A protein surface that mixes helices, strands and loops poses an awkward chemical problem. A binder must cover nonpolar groups without crowding them, and give polar groups partners as good as the water they lose. Here that surface belongs to a MerR family transcriptional regulator from Bradyrhizobium, and the binder is a 66-residue minibinder. All structures and effects on binding are computed, not measured.

The target sequence, which may be one domain of the protein: MKIDTNEEVFTSDKVAAAAGCSEATLRQWRNRYEFLENTVTGGMEVKRFSLSDICVVRAIKVLTDYGLSARDAISLANHPMGLRRLFAAFLSKSHRVQTLLSIRSSKSKNKTFEFSLFGPEHFYYEMERSGGVMTVLDLTVIAEHVFNHFEQQNKK

The starting binder: MSKLEYNVQLAADVAEEVLKEEPDPEKALNIVIEGYKEEPDDIAYGNGFDEFIERLKEEFYERQRR

Computed backbone of the complex, before any changes:
Amino acid sequence: MKIDTNEEVFTSDKVAAAAGCSEATLRQWRNRYEFLENTVTGGMEVKRFSLSDICVVRAIKVLTDYGLSARDAISLANHPMGLRRLFAAFLSKSHRVQTLLSIRSSKSKNKTFEFSLFGPEHFYYEMERSGGVMTVLDLTVIAEHVFNHFEQQNKK
Amino acid sequence: MSKLEYNVQLAADVAEEVLKEEPDPEKALNIVIEGYKEEPDDIAYGNGFDEFIERLKEEFYERQRR
């Protein structure tokens, strides 16, 4: 049976390993930004994380490897729809083929980047409004990386 | 599907996830709607935010009846 995408069962060492970052890096991100801080009800000493939480951490890791600052990548977790909830919705819904995220420079002086969700059939529209350059994050690939990590461990 | 309908389906999916934490459907829907107000350009492809809201409400409550 699949783990519920919102069930908080993973320790931080498993989160870091599955996301492909060090625990020290994960701790630094959590300390500087409040994402994932309240994933454990009741303020327990050992924080636990959901599968969708791990996907958020993986997205941040991939974006920082690409060249975004941690501040800018973590601002994606503050997307108005809630990145954790987007991953949870995507993972639980089979009717949605792909959900892509565009990252493009902001015209606003208050923001570095704009983020938008789109489907593959809207690629040219999204590219045109991005002025011909955008970064695209494929949420399916992010989720598959995390899922495959745990599948490899379970084979032992 | 149109960009409007794509956004409606995605927003309804997220609203169902919000229901897991906020069991009042009206409050859950409002959380999602308030999020979109901060980024209205994601859905305003000539269709208007009001049209998105009407379609989202229709879709969300139709899902609740199933």
């Amino acid at each position: 049976m699949k783990i519920d995408t919102n069930e908080e069962v993973f320790t931080s060492d498993k989160v870091a390993a599955a996301a492909g970052c060090s625990e020290a890096t994960l701790r630094q991100w959590r300390n500087r930004y409040e994402f994932l801080e309240n994933t454990v009800t009741g303020g327990m000493e050992v924080k636990r994380f959901s599968l969708s939480d791990i996907c958020v951490v993986r997205a941040i890791k991939v974006l920082t490897d690409y060249g975004l600052s941690a501040r800018d990548a973590i601002s994606l977790a503050n997307h108005p729809m809630g990145l954790r909830r987007l991953f949870a919705a995507f993972l639980s819904k089979s009717h949605r083929v792909q959900t892509l995220l565009s990252i493009r420079s902001s015209k606003s002086k208050n923001k570095t980047f704009e983020f938008s969700l789109f489907g593959p059939e809207h690629f040219y529209y999204e590219m045109e409004r991005s002025g011909g350059v955008m970064t695209v994050l494929d949420l399916t690939v992010i989720a598959e990386h995390v899922f495959n990590h745990f599948e490899q461990q379970n084979k032992k | 599907m149109s960009k409007l309908e794509y956004n409606v389906q995605l927003a309804a999916d997220v609203a169902e996830e919000v229901l897991k934490e906020e069991p009042d459907p009206e409050k859950a829907l409002n959380i999602v709607i308030e999020g979109y107000k901060e980024e209205p350009d994601d859905i305003a492809y000539g269709n208007g935010f009001d049209e998105f809201i009407e379609r989202l409400k229709e879709e969300f409550y139709e899902r609740q009846r199933r």

The starting design has no reliably predicted binding pose. Each candidate carries substitutions in the binder and is compared with the incumbent, the best design so far.

The D41K candidate reverses a charge in a binder loop, and is predicted to bind neither more nor less strongly than the start. The pose is uncertain with either residue, so there are no contacts to interpret. The starting design stays.

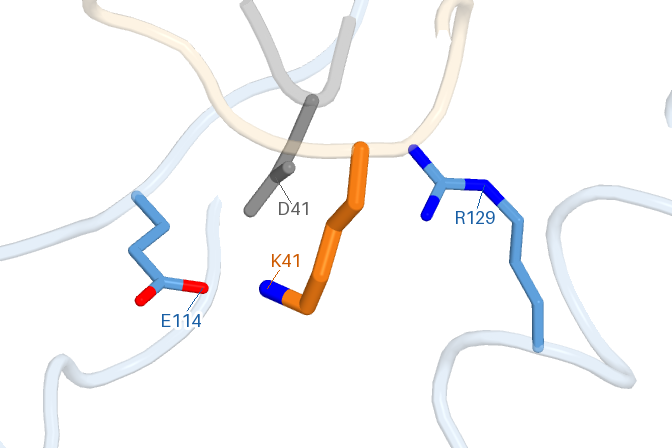
D41K near target E114 and R129, with the old side chain gray, the new one orange and target residues blue. Dashes in these pictures mark polar contacts in a single prediction; the text counts only contacts that most of the models share.

With E38S, in the binder's second helix, predicted affinity is about level. The small serine makes a modelled hydrogen bond to target H79, but this brings no clear advantage, and the substitution is not kept.

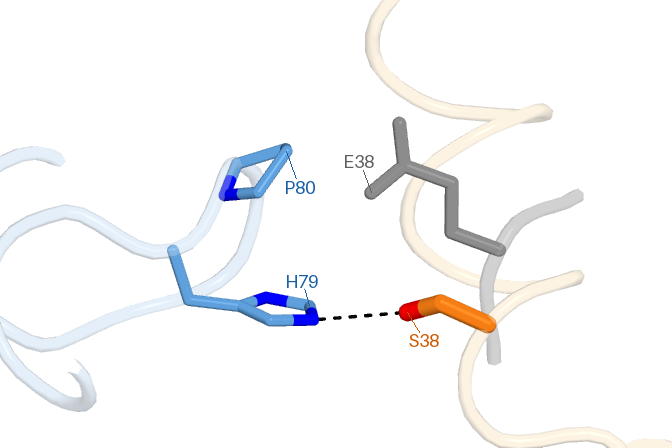
E38S with target H79 and P80.

The D41Q candidate is judged better in predicted binding. Where the aspartate design had no settled pose, glutamine lies against target S116 and hydrogen bonds to the backbone of target L117. Since lysine did not help, removing the negative charge seems insufficient; a neutral amide, able to both donate and accept hydrogen bonds, may suit this target strand. D41Q becomes the incumbent.

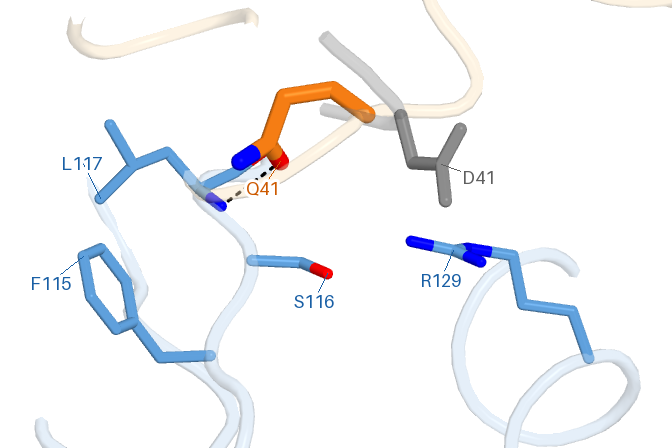
D41Q with target F115, S116, L117 and R129.

Built on that incumbent, D42V is predicted to be a much weaker binder. The loop aspartate hydrogen bonds to target Y125 and rests against both it and R129, whereas the valine candidate has no dependable pose. Valine's branched, nonpolar side chain cannot hydrogen bond, which may be the difficulty. D42 stays.

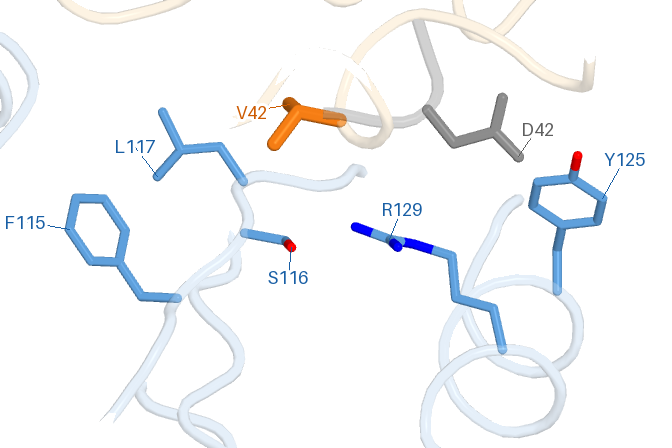
D42V laid onto the earlier design's pose, with target F115, S116, L117, Y125 and R129.

When K37R, E38D and F49M are made together, predicted affinity rises. Positions 37 and 49, in the second and third helices, make no lasting target contact before or after. D38 keeps the glutamate's hydrogen bond to target H79 and adds one from its own backbone to target K111. Elsewhere, binder K3 gains a salt bridge to target E126, binder Q41 bonds to the backbone of target F115, and binder R63 no longer sits near the like charge of target R96. No single substitution can take the credit, and all three are carried forward.

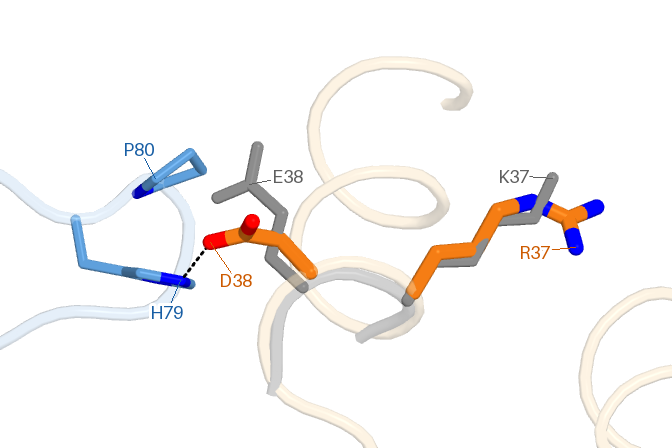
E38D and K37R with target H79 and P80.

The candidate combining Q9A, V18L and E21P, all in the first helix, is judged far worse in modelled binding. In the incumbent, Q9 only grazes target V97, V18 leans on target R85, and E21 forms salt bridges with target R84 and R85. The candidate has no reliable pose. Proline removes the charge and can disrupt a helix, making it a plausible but unproven cause. None of these is kept.

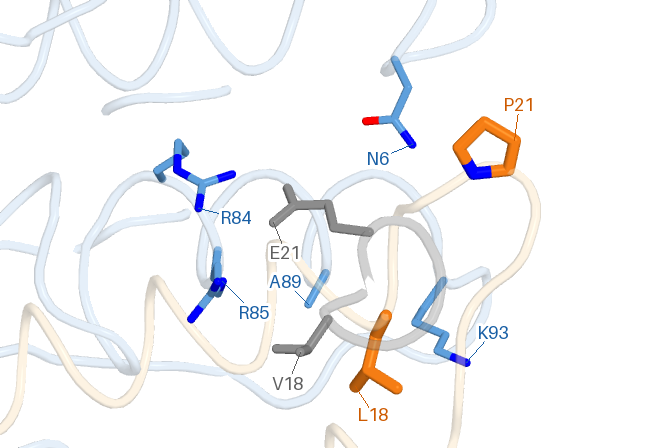
E21P and V18L laid onto the earlier design's pose, with target N6, R84, R85, A89 and K93.

A candidate with N7I, E17W and G35V is expected to bind much more weakly. Binder N7 brushes target L117, and G35 lightly meets target H79, P80 and M81. Binder E17 lies over target A88 and A89 and hydrogen bonds to S92. With the substitutions, the pose becomes uncertain. Added bulk or lost polar groups could be responsible, but the effects cannot be separated, and the incumbent stands.

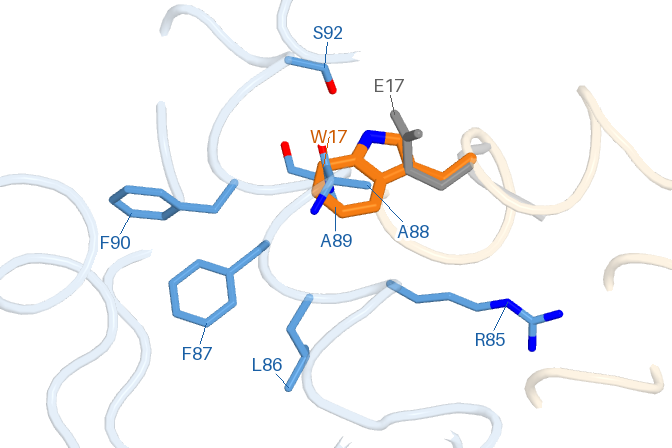
E17W laid onto the earlier design's pose, with target R85, L86, F87, A88, A89, F90 and S92.

For E39D, in the binder loop, predicted affinity is essentially flat. The shorter aspartate keeps the hydrogen bond to the backbone of target F115, but loses the packing on that residue and the salt bridge to target K111. This suggests the salt bridge contributes little, although contacts also shift at binder K3 and Q41. E39 is retained.

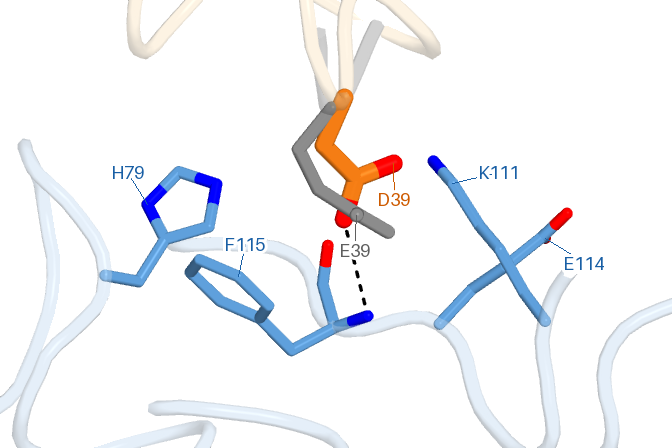
E39D with target H79, K111, E114 and F115.

The L10W candidate is judged worse in predicted binding. Leucine, on the first helix, nestles against target L86 and L117, and tryptophan extends this contact to F90 and T99. Meanwhile, binder Y6 loses its hydrogen bonds to target T99 and the Q98 backbone. The large ring may disturb the fit of its neighbours, so touching more of the target need not help. L10 stays.

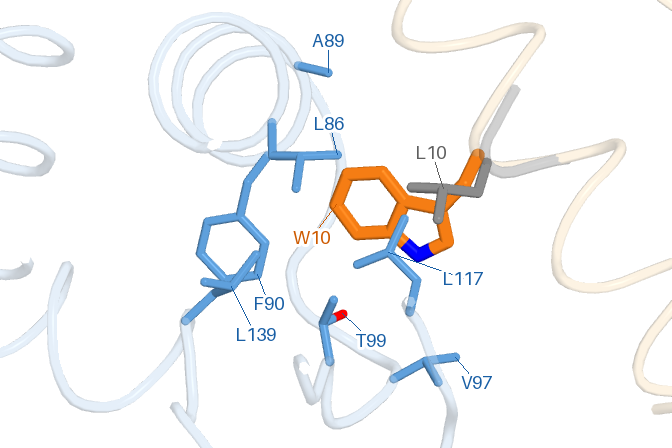
L10W with target L86, A89, F90, V97, T99, L117 and L139.

The N7M candidate is predicted to be a far weaker binder. Methionine packs against target L117, which asparagine scarcely reaches. Binder D13 gains a salt bridge to target K93, while binder K3 loses contact with target Y125. These modest changes do not explain so large a drop. N7 is retained.

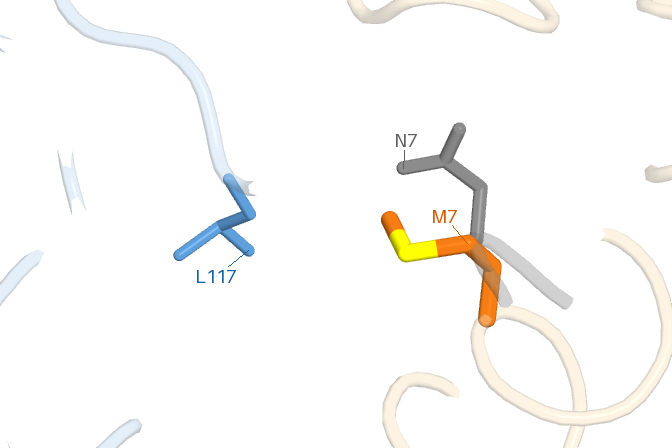
N7M with target L117.

With Y6K, predicted affinity falls sharply. This first-helix tyrosine sits among target V97, F118, G119 and H122, and hydrogen bonds to T99 and the backbones of Q98 and F118. The lysine candidate has no trustworthy pose. A flexible, charged chain is probably a poor replacement for a flat ring here, and Y6 stays.

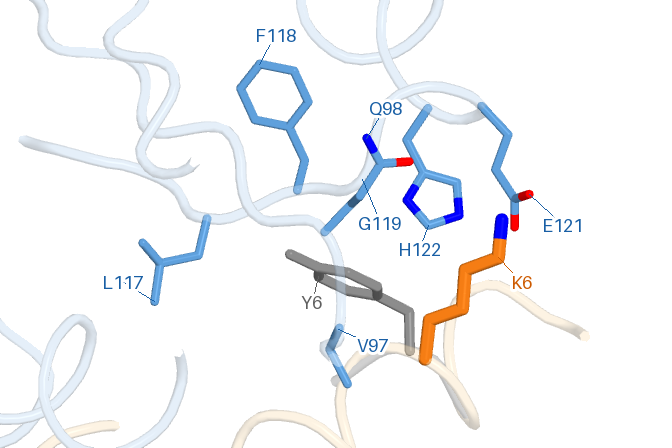
Y6K laid onto the earlier design's pose, with target V97, Q98, L117, F118, G119, E121 and H122.

The combination of S2A, Y6S and D13L is judged far worse in computed binding. In the incumbent, S2 just reaches target H122 and D13 rests on target K93. The candidate has no settled pose. Losing the ring at position 6 is a likely contributor, given the lysine result, but the other substitutions may matter too. All are discarded.

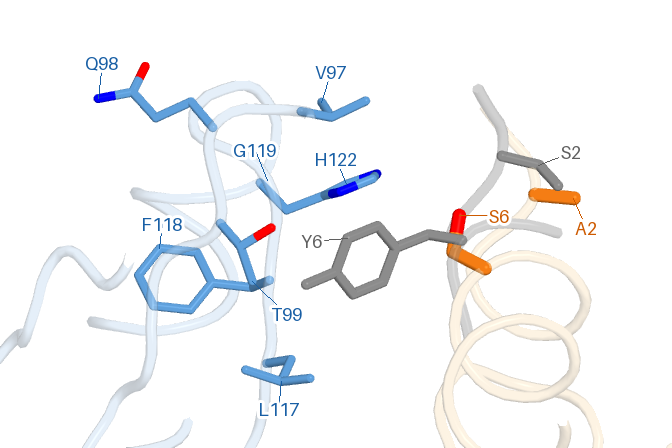
Y6S and S2A with target V97, Q98, T99, L117, F118, G119 and H122.

The D42N candidate is predicted to be the stronger binder. Aspartate engages target Y125 and R129, while asparagine instead lies on target S116 and hydrogen bonds to the backbones of F115 and L117. Binder Q41 gives up its S116 and L117 contacts and settles against target E114. The amide can donate hydrogen bonds to backbone carbonyls, as aspartate cannot. Taken with the valine result, this suggests that position 42 needs polarity rather than charge. D42N joins the incumbent.

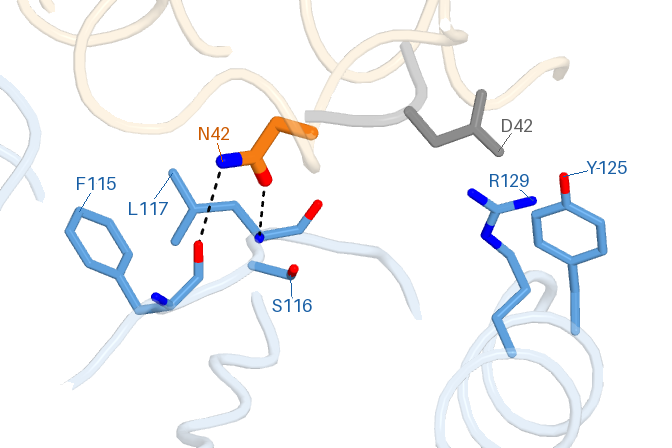
D42N with target F115, S116, L117, Y125 and R129.

With Y6F, predicted affinity goes up. Removing the hydroxyl coincides with the loss of tyrosine's hydrogen bonds, but the ring keeps its contacts with target F118, G119 and H122 and now packs against T99 and L117. The backbone of binder K3 also gains a hydrogen bond to target H122. Alongside the lysine and serine candidates, this points to the ring as the useful part; the hydroxyl's bonds may not repay the cost of shedding water. F6 is kept.

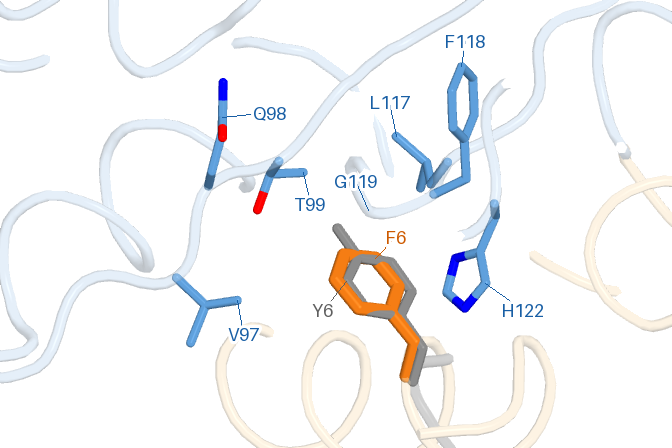
Y6F with target V97, Q98, T99, L117, F118, G119 and H122.

The candidate carrying A11V, E39Q and A44P is judged better in predicted binding. Valine turns a glancing contact with target M81 into real packing, although binder Y36 loses touch with that methionine. Q39 gives up the K111 salt bridge and H79 contact, but stays against target E114 and F115 and keeps its bond to the F115 backbone. Proline newly grazes target Y125 and R129 and may stiffen the loop, as the backbones of binder I43 and Y45 gain hydrogen bonds to R129 and Y125, respectively. This comparison cannot apportion the gain, and all three substitutions are kept.

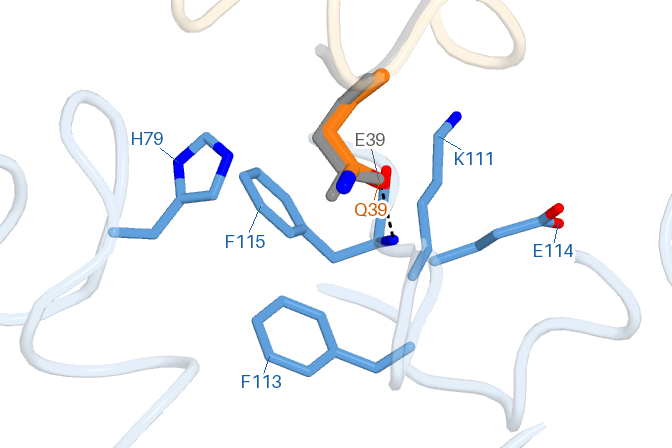
E39Q with target H79, K111, F113, E114 and F115.

The Q39E candidate, which reverses one of those substitutions, is predicted to bind far more weakly. Glutamate restores the salt bridge to target K111 but no longer packs on E114. Despite some new contacts nearby, binder Q41 and N42 lose their hydrogen bonds to the target F115 backbone, and binder I43 loses its bond to target R129. A negative charge near target E114 may unsettle this version of the loop. Glutamine is clearly favored in this background, so Q39 stays.

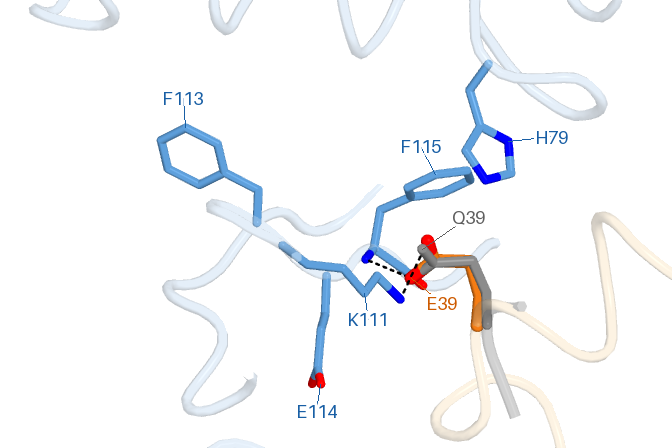
Q39E with target H79, K111, F113, E114 and F115.

The best design overall therefore carries Y6F, A11V, K37R, E38D, E39Q, D41Q, D42N, A44P and F49M. It is predicted to bind far better than the start, with a confidently modelled interface.

Its sequence: MSKLEFNVQLVADVAEEVLKEEPDPEKALNIVIEGYRDQPQNIPYGNGMDEFIERLKEEFYERQRR

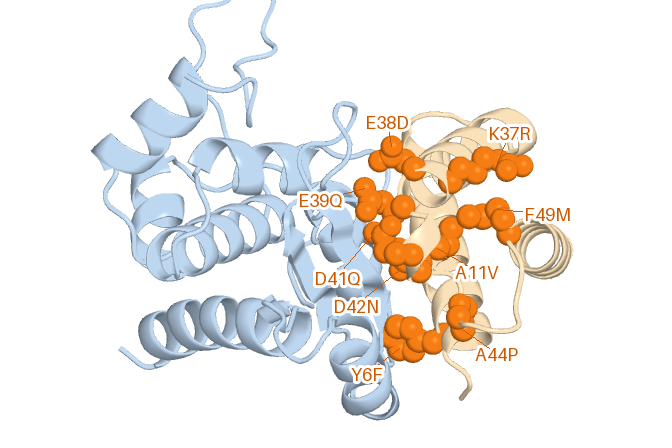
The whole final complex, with the target pale blue, the binder pale orange and side chains that differ from the start as orange spheres.

Against this target, the predictions favor a first helix with well-fitted nonpolar side chains: phenylalanine at binder position 6 among target T99, L117, F118, G119 and H122, and leucine at 10 against target L86 and L117. Asparagine is preferred to methionine at 7, and in the final model it bonds to the target L117 backbone. Binder V11, V14 and V18 cover target M81 and R85, while binder K3 pairs with target E126, D13 and E16 with target K93, and E17 with target S92, though none of these is tested alone.

In the binder loop, the predictions favor neutral amides at 39, 41 and 42, which hydrogen bond to the target backbone at F115 and L117. They argue against losing the ring at 6, tryptophan at 10, valine at 42, and restoring a charge at 39 for the sake of a salt bridge.